Q: The target is an Nlp family transcriptional regulator from Rhodobacterales: MSVDLQRHELIKFRLRSGGSSFAQVARTEGVLPSSVTVVSQGYRRSHRIQAAIARALGTTAQELFPERYPAKEDDMQK

The starting binder is a nanobody: DVQLVESGGGLVQPGGSLRLSCAASGFTFSSYNMGWFRQAPGKEREFIGAIFRKGGSTFYAVSEKGRFTISRDNSKNTLYLQMNSLRPEDTAVYYCAATNRVLFLESSVDYWGQGTLVTVSS

Predicted starting complex, target first:
Amino acid sequence: MSVDLQRHELIKFRLRSGGSSFAQVARTEGVLPSSVTVVSQGYRRSHRIQAAIARALGTTAQELFPERYPAKEDDMQK
Amino acid sequence: DVQLVESGGGLVQPGGSLRLSCAASGFTFSSYNMGWFRQAPGKEREFIGAIFRKGGSTFYAVSEKGRFTISRDNSKNTLYLQMNSLRPEDTAVYYCAATNRVLFLESSVDYWGQGTLVTVSS
């Protein structure tokens, strides 16, 4: 289980600094705000929500959540 | 060549204050998020806090109790850590770190300093 509350608070801080929020990400994606929060914290995983957070921050989901995207040499074999 | 050089470490009595500096060169300082980590003997490296490039906003580790203040002076390419009310458990090597990535995560640090030792002891 990869819960990381320090990173979650940093993501929250950076979203707000850029004029966004978890609530704004949720509205854009049509999901509940609680779903965005638990994915950010690491209690649940969702590529869709992870990518939405990353877009709002101007980066990639792999940069934000590297442990959720393991490296693969043959991407269809892992 | 990128360099981050910490200074200002040393021996200080409990309850004292110390200001650490980190002189940066070899990159555009104002384009980087800057931060501090520390590592006490026998312990894992611990994030202290960061100051972000635009606006200079600061973010401190959730465990931080408000005794430390991070600032930067882009005209001097220097990052600072003001430490007050120092305790023996603050004894550690303090590291300057830089990244141009969006988040200040240990795994995302592009450049590390060599560290400066702070010893808090009678």
């Amino acid at each position: 289980m990869s819960v990381d509350l320090q990173r979650h608070e940093l993501i929250k801080f950076r979203l707000r600094s850029g004029g966004s929020s978890f609530a704004q990400v949720a509205r854009t994606e049509g999901v509940l705000p609680s779903s965005v929060t638990v994915v950010s914290q690491g209690y649940r995983r969702s590529h869709r929500i992870q990518a939405a957070i990353a877009r709002a921050l101007g980066t990639t989901a792999q940069e934000l959540f590297p442990e959720r995207y393991p490296a693969k040499e043959d991407d269809m074999q892992k | 060549d990128v360099q981050l050089v910490e200074s200002g470490g040393g021996l200080v009595q409990p309850g004292g204050s110390l200001r650490l500096s980190c002189a940066a060169s070899g990159f555009t300082f104002s384009s980087y998020n800057m931060g501090w980590f520390r590592q006490a003997p026998g312990k894992e490296r611990e994030f202290i806090g960061a100051i972000f490039r635009k606006g200079g906003s600061t973010f401190y580790a959730v465990s931080e109790k408000g005794r430390f203040t991070i600032s930067r002076d882009n005209s001097k390419n220097t990052l600072y850590l003001q430490m007050n009310s120092l305790r023996p458990e603050d004894t550690a090597v303090y590291y300057c770190a830089a990244t141009n990535r969006v988040l200040f995560l240990e795994s995302s640090v592009d450049y590390w300093g060599q560290g400066t030792l702070v010893t808090v002891s009678s």

Numbering each chain sequentially, without an antibody scheme, where do they meet?

A: On a mostly helical surface. In the binder's CDR2 loop, F52, S57 and F59 gather around target F13. In CDR3, R101, V102, L103 and L105 cover a patch that includes target R7, L10, R14, L57 and E63. The backbone of framework residue V62 hydrogen-bonds to target Q6. All structures and outcomes here come from comparing computed models, and none is measured.

Q: Binder F52 rests against target L10, F13 and R14. Would F52N likely compromise the binder's hold?

A: Yes, severely, according to the prediction. No reliable binding pose emerges, probably because a small polar amide cannot replace a ring on this greasy patch. The starting design remains the parent, meaning the best so far, on which each new design is built.

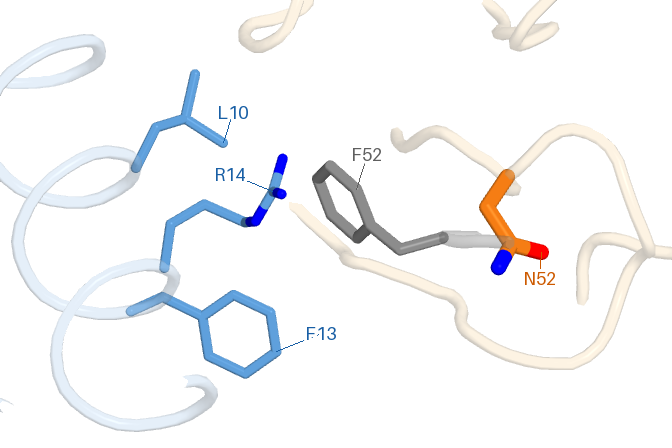
F52N is shown with the old side chain gray, the new one orange, and target L10, F13 and R14 blue. Only one of the repeated predictions is pictured each time, with dashes for its possible hydrogen bonds; the discussion ignores those that don't recur across predictions.

Q: Binder G55 in CDR2 and S107 in CDR3 have no consistent target contact. Do G55D and S107Y make the association less stable?

A: No, the modelled association becomes more stable, and both mutations carry forward. Y107 hydrogen-bonds to target R7 and the L64 backbone and lies against P66, while D55 only grazes target S17. Binder R101 also gains a salt bridge to target E63, and binder L105 reaches target L10. Tyrosine's reach and hydroxyl plausibly help, though the mutations are not separated.

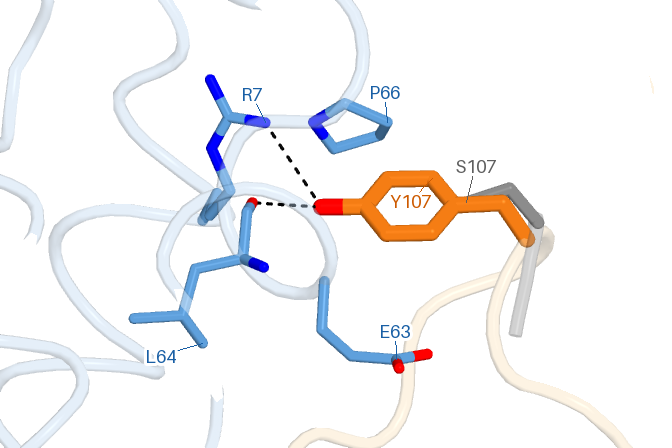
S107Y is shown with target R7, E63, L64 and P66.

Q: Binder S57 skims target F13 and S17, R101 pairs with target E63, and Y107 has those new bonds. Are S57N, R101S and Y107R tolerated without loss of affinity?

A: No, predicted affinity falls. N57 settles against target F13, but S101 loses the salt bridge, and R107 keeps only the contact with target P66. The lost polar interactions may outweigh the added packing.

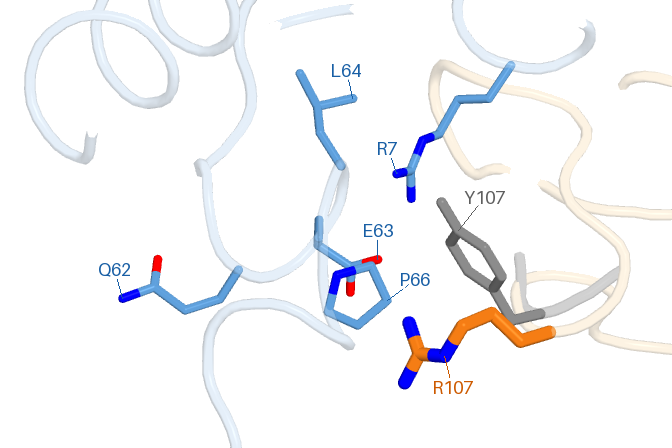
Y107R appears beside target R7, E63, L64 and P66.

Q: Binder Y107 links target R7, L64 and P66. Does Y107K alone give a stronger binder than the parent?

A: No, it is predicted to be weaker. Lysine finds no lasting contact, and binder L105 slips off target L10. A flexible cation seems a poor substitute for a ring and hydroxyl, especially near the target's positive R7.

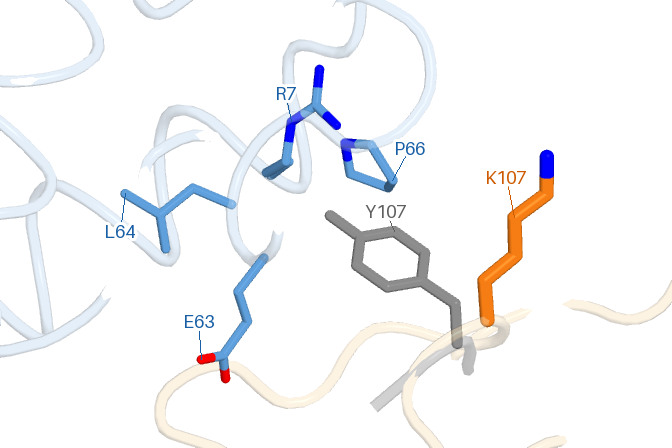
Y107K is drawn with target R7, E63, L64 and P66.

Q: Would F52Q, replacing the binder's ring against target L10, F13 and R14, likely loosen the hold?

A: Yes, the expected loss is large, and the binder cannot be placed with confidence. Glutamine is longer than asparagine but similarly polar, which suggests that length cannot make up for the missing aromatic surface.

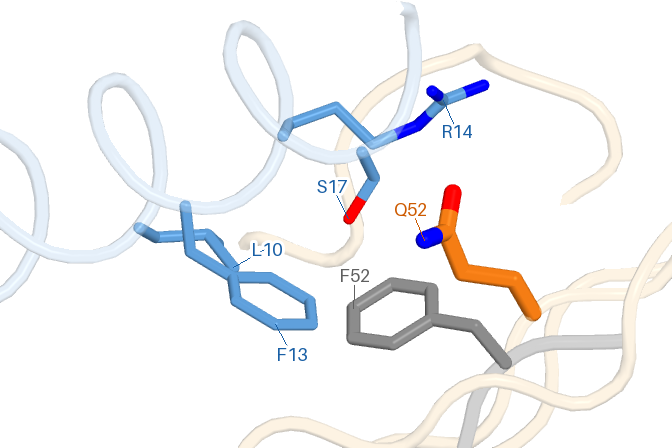
F52Q is shown among target L10, F13, R14 and S17.

Q: Binder T58 brushes target F13, R101 pairs with target E63, and L103 nestles among target L10, I11, R14 and L64. Do T58Y, R101G and L103D destabilize the association?

A: Yes, the computed association is far less stable, with no dependable pose. Burying aspartate's charge among hydrophobic residues is a likely cost, although the other mutations may contribute.

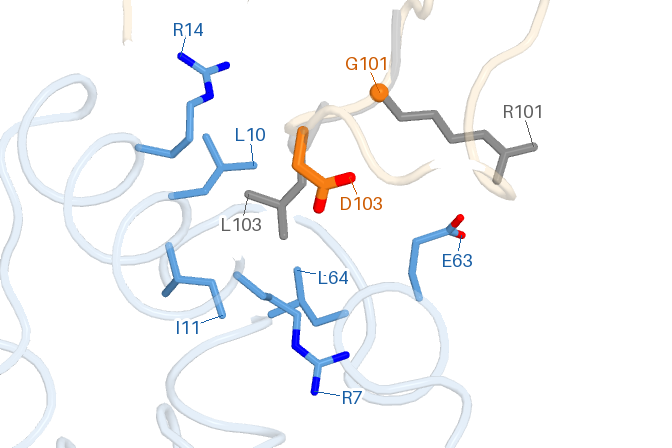
L103D and R101G are laid onto the parent's pose beside target L10, I11, R14, E63 and L64.

Q: Binder F52 and F59 together cover target E9, L10, F13 and R14, with binder S57 at the edge. Are F52L, S57G and F59M tolerated?

A: No, predicted affinity drops sharply, and the placement is uncertain. Leucine and methionine are still hydrophobic, so the flat shape of the rings may matter. Glycine could also slacken the loop.

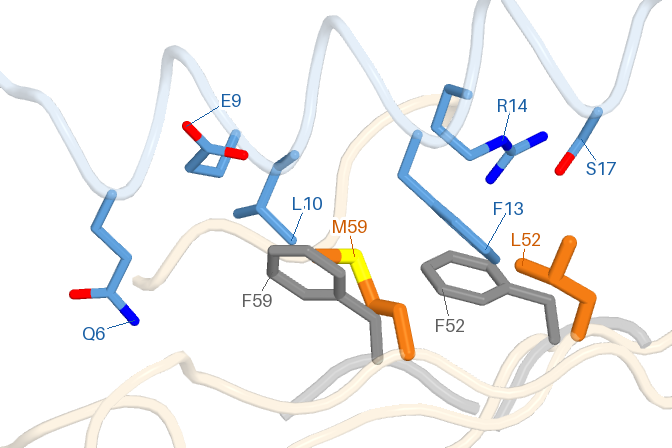
F59M and F52L appear with target E9, L10, F13 and R14.

Q: Binder F59 lies on target E9, L10 and F13, while V102 touches target L57 and bonds through its backbone to target R14. Is the design with F59L and V102L stronger than the parent?

A: No, it is modelled as far weaker, without a trustworthy pose. Losing the ring at 59 or crowding position 102 could each be responsible.

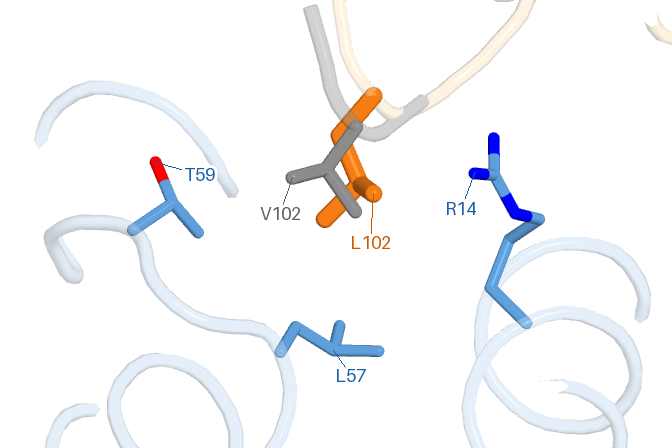
V102L is drawn beside target R14, L57 and T59.

Q: Binder R101 engages target E63, and Y107 engages target R7, L64 and P66. Would R101S with Y107G likely compromise the hold?

A: Yes, the predicted hold weakens greatly. Neither new residue keeps a steady contact, and binder V62 loses target Q6 and E9, though binder S57 gains packing on target F13. Removing both CDR3 supports may shift the whole nanobody.

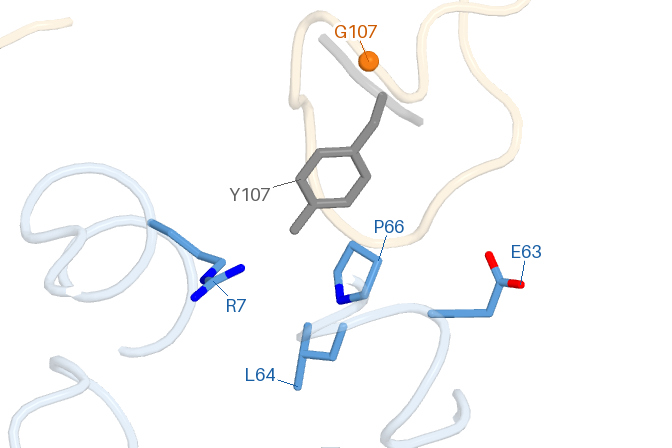
Y107G is shown with target R7, E63, L64 and P66.

Q: Binder V102 meets target R14 and L57, and Y107 bonds to target R7 and L64. Do V102F and Y107R make the association less stable?

A: Yes, modelled stability falls. F102 spreads across target R14, L57, T59, E63 and L64. R107 forms a salt bridge with target D4 but sits near the like charge of target R7. Binder F52 loses target L10, and binder V62 loses target Q6 and E9, so the local gains may come at the expense of the overall fit.

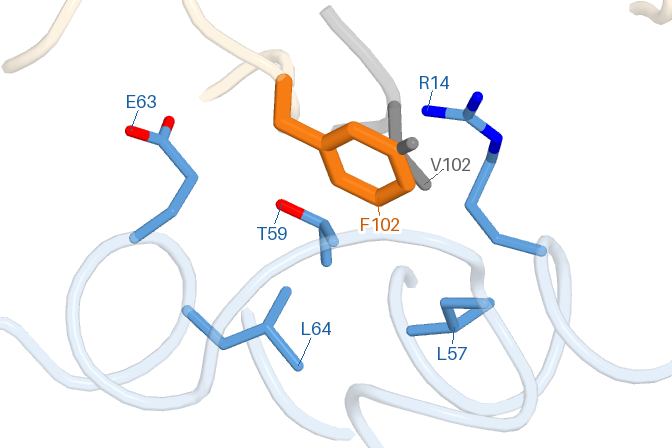
V102F appears among target R14, L57, T59, E63 and L64.

Q: Binder R101 forms a salt bridge with target E63. Is R101K tolerated without loss of affinity?

A: Yes, and predicted affinity even improves, making this the parent. K101 leans on target E63 without the salt bridge, and the binder's V102 backbone gains a hydrogen bond to that glutamate. Binder S57 closes on target F13, while binder L103 loses target R14. The slimmer lysine perhaps lets the loop seat better.

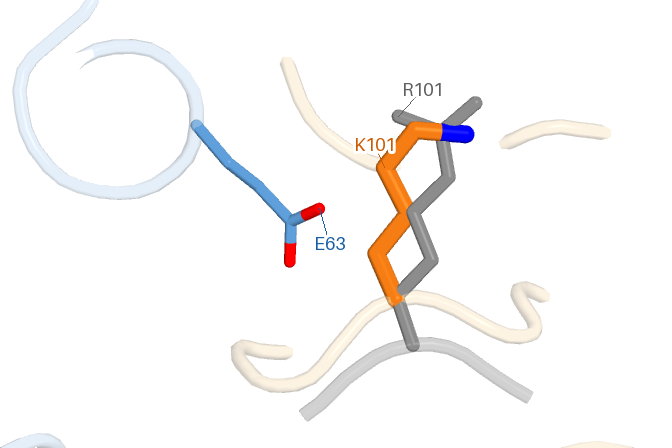
R101K is shown next to target E63.

Q: Binder V102 now touches target L57 and T59, with backbone bonds to target R14 and E63. Is the V102M design stronger than the parent?

A: No, it is expected to be weaker. Methionine keeps those contacts except the bond to target R14. Compact, branched valine may hold the backbone in a better position for that bond.

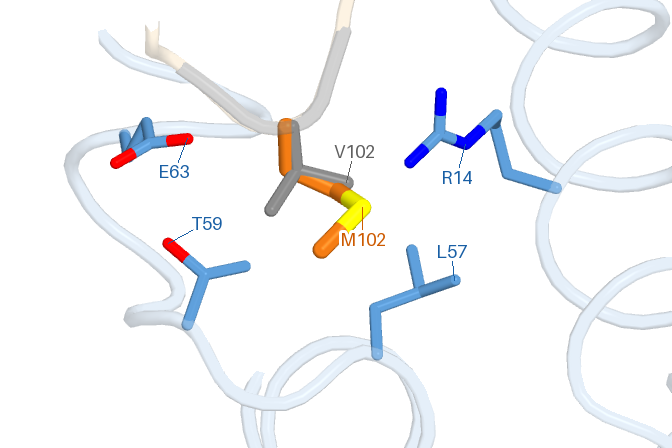
V102M is drawn with target R14, L57, T59 and E63.

Q: Binder N33 in CDR1 has no regular contact, F104 grazes target L10, and L105 rests on target R7 and L10. Would N33D, F104M and L105V likely compromise the hold?

A: Unlikely; the hold is predicted to tighten, and all three join the parent. D33 forms a salt bridge with target R14, while M104 and V105 touch the target only lightly. Binder F52 loses its packing on target L10, as does binder S57 on target F13. The new charge pair may outweigh those losses, but no design isolates it.

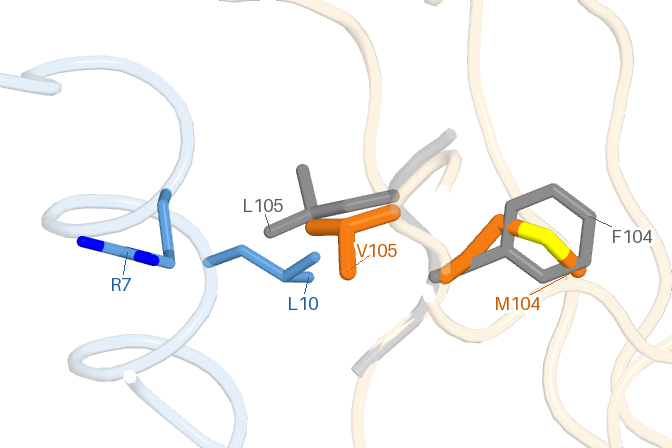
L105V and F104M appear beside target R7 and L10.

Q: Binder F52 and F59 flank target F13, and L103 sits among target R7, L10, I11 and L64. Do F52P, F59G and L103F destabilize the association?

A: Yes, computed stability falls steeply, and no convincing pose remains. Both CDR2 rings are gone, proline constrains the backbone, and phenylalanine may be too bulky at 103. Any of these could contribute.

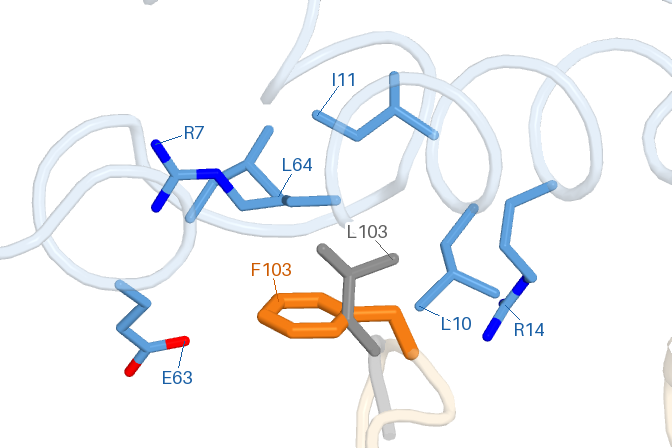
L103F is shown among target R7, L10, I11 and L64.

Q: Binder K101 leans on target E63, M104 skims target L10, and Y107 holds target R7, L64 and P66. Are K101S, M104F and Y107K tolerated?

A: No, much of the predicted affinity is lost, and the pose is too uncertain to read. Phenylalanine at 104 was present in earlier parents, so suspicion falls more on the other two mutations.

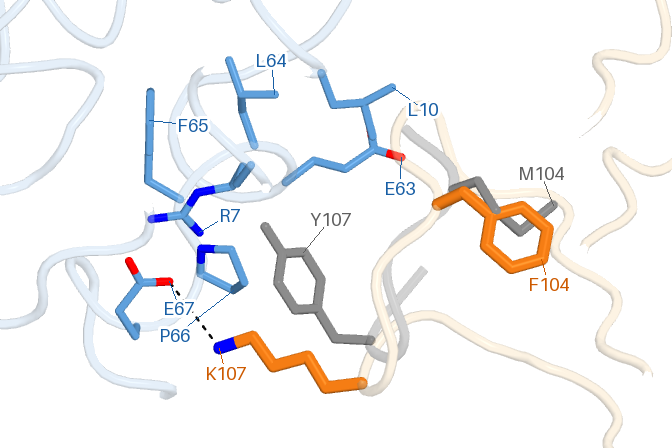
Y107K and M104F are drawn with target R7, L10, L64 and P66.

Q: With only K101S and Y107K, changing those same contacts at target E63, R7, L64 and P66, is the design stronger than the parent?

A: No, it is predicted to be far weaker even with M104 retained. S101 hardly reaches target E63, and K107 touches target P66 without tyrosine's hydrogen bonds, which probably explains part of the loss.

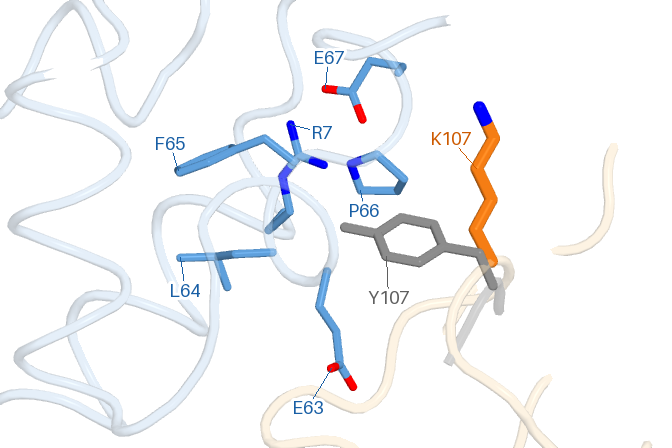
Y107K appears with target R7, E63, L64 and P66.

Q: Binder F52 lies against target F13 and R14, T58 brushes target F13, and L103 contacts target R7, L10, I11 and L64. Would F52E, T58I and L103I likely loosen the hold?

A: Yes, the modelled hold is much weaker. Yet E52 keeps the packing and adds a salt bridge to target R14 and a hydrogen bond to target S17. I58 stays peripheral, and I103 keeps leucine's partners and adds target R14. The contacts do not readily explain the loss. Stripping water from glutamate may be costly, and binder R53 now approaches the like charge of target R14.

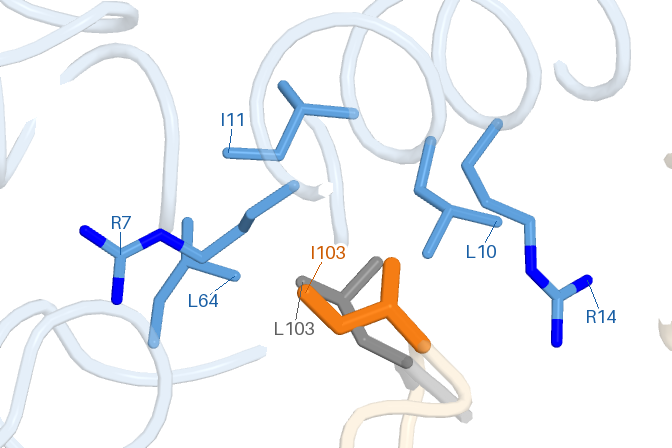
L103I is shown among target R7, L10, I11, R14 and L64.

Q: Binder Y107 still bonds to target R7 and L64 and rests on P66. Does Y107R alone make the association less stable?

A: Yes, far less stable in the prediction. R107 keeps target P66 and engages target E63 through a salt bridge and a bond to its backbone. However, tyrosine's hydrogen bonds vanish, and binder K101 loses target E63. Arginine may be competing with that lysine for the same partner.

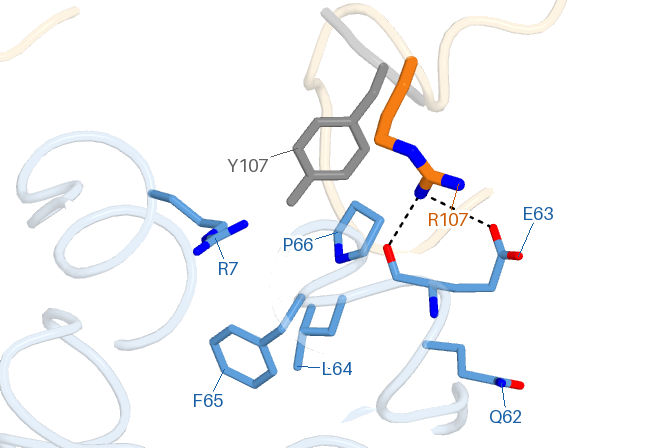
Y107R is drawn beside target R7, E63, L64 and P66.

Q: Which design is best overall?

A: The one carrying N33D, G55D, R101K, F104M, L105V and S107Y. It has a confidently modelled interface and is predicted to bind far better than the start: DVQLVESGGGLVQPGGSLRLSCAASGFTFSSYDMGWFRQAPGKEREFIGAIFRKDGSTFYAVSEKGRFTISRDNSKNTLYLQMNSLRPEDTAVYYCAATNKVLMVEYSVDYWGQGTLVTVSS

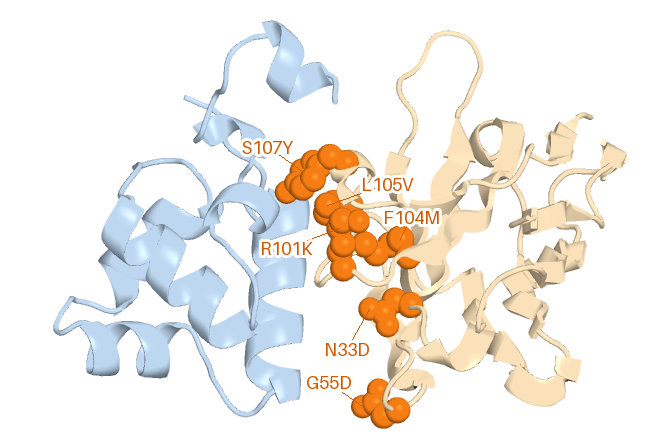
The whole complex shows the target in pale blue and the binder in pale orange, with mutated side chains as orange spheres.

Q: What does this target want from a binder?

A: The predictions favor aromatic rings at binder positions 52 and 59 around target F13, a compact valine at 102 with its backbone bonded to target R14 and E63, and leucine at 103 against target L10, I11 and L64. They also favor tyrosine at 107, linking target R7, L64 and P66, and lysine over arginine at 101. Aspartate at 33 appears to suit target R14, although the evidence for 33, 59 and 103 comes only from combined mutations.

They disfavor polar replacements at 52, methionine at 102, and lysine or arginine at 107. An extra salt bridge or broader packing is no guarantee of better predicted binding when the design gives up an aromatic anchor.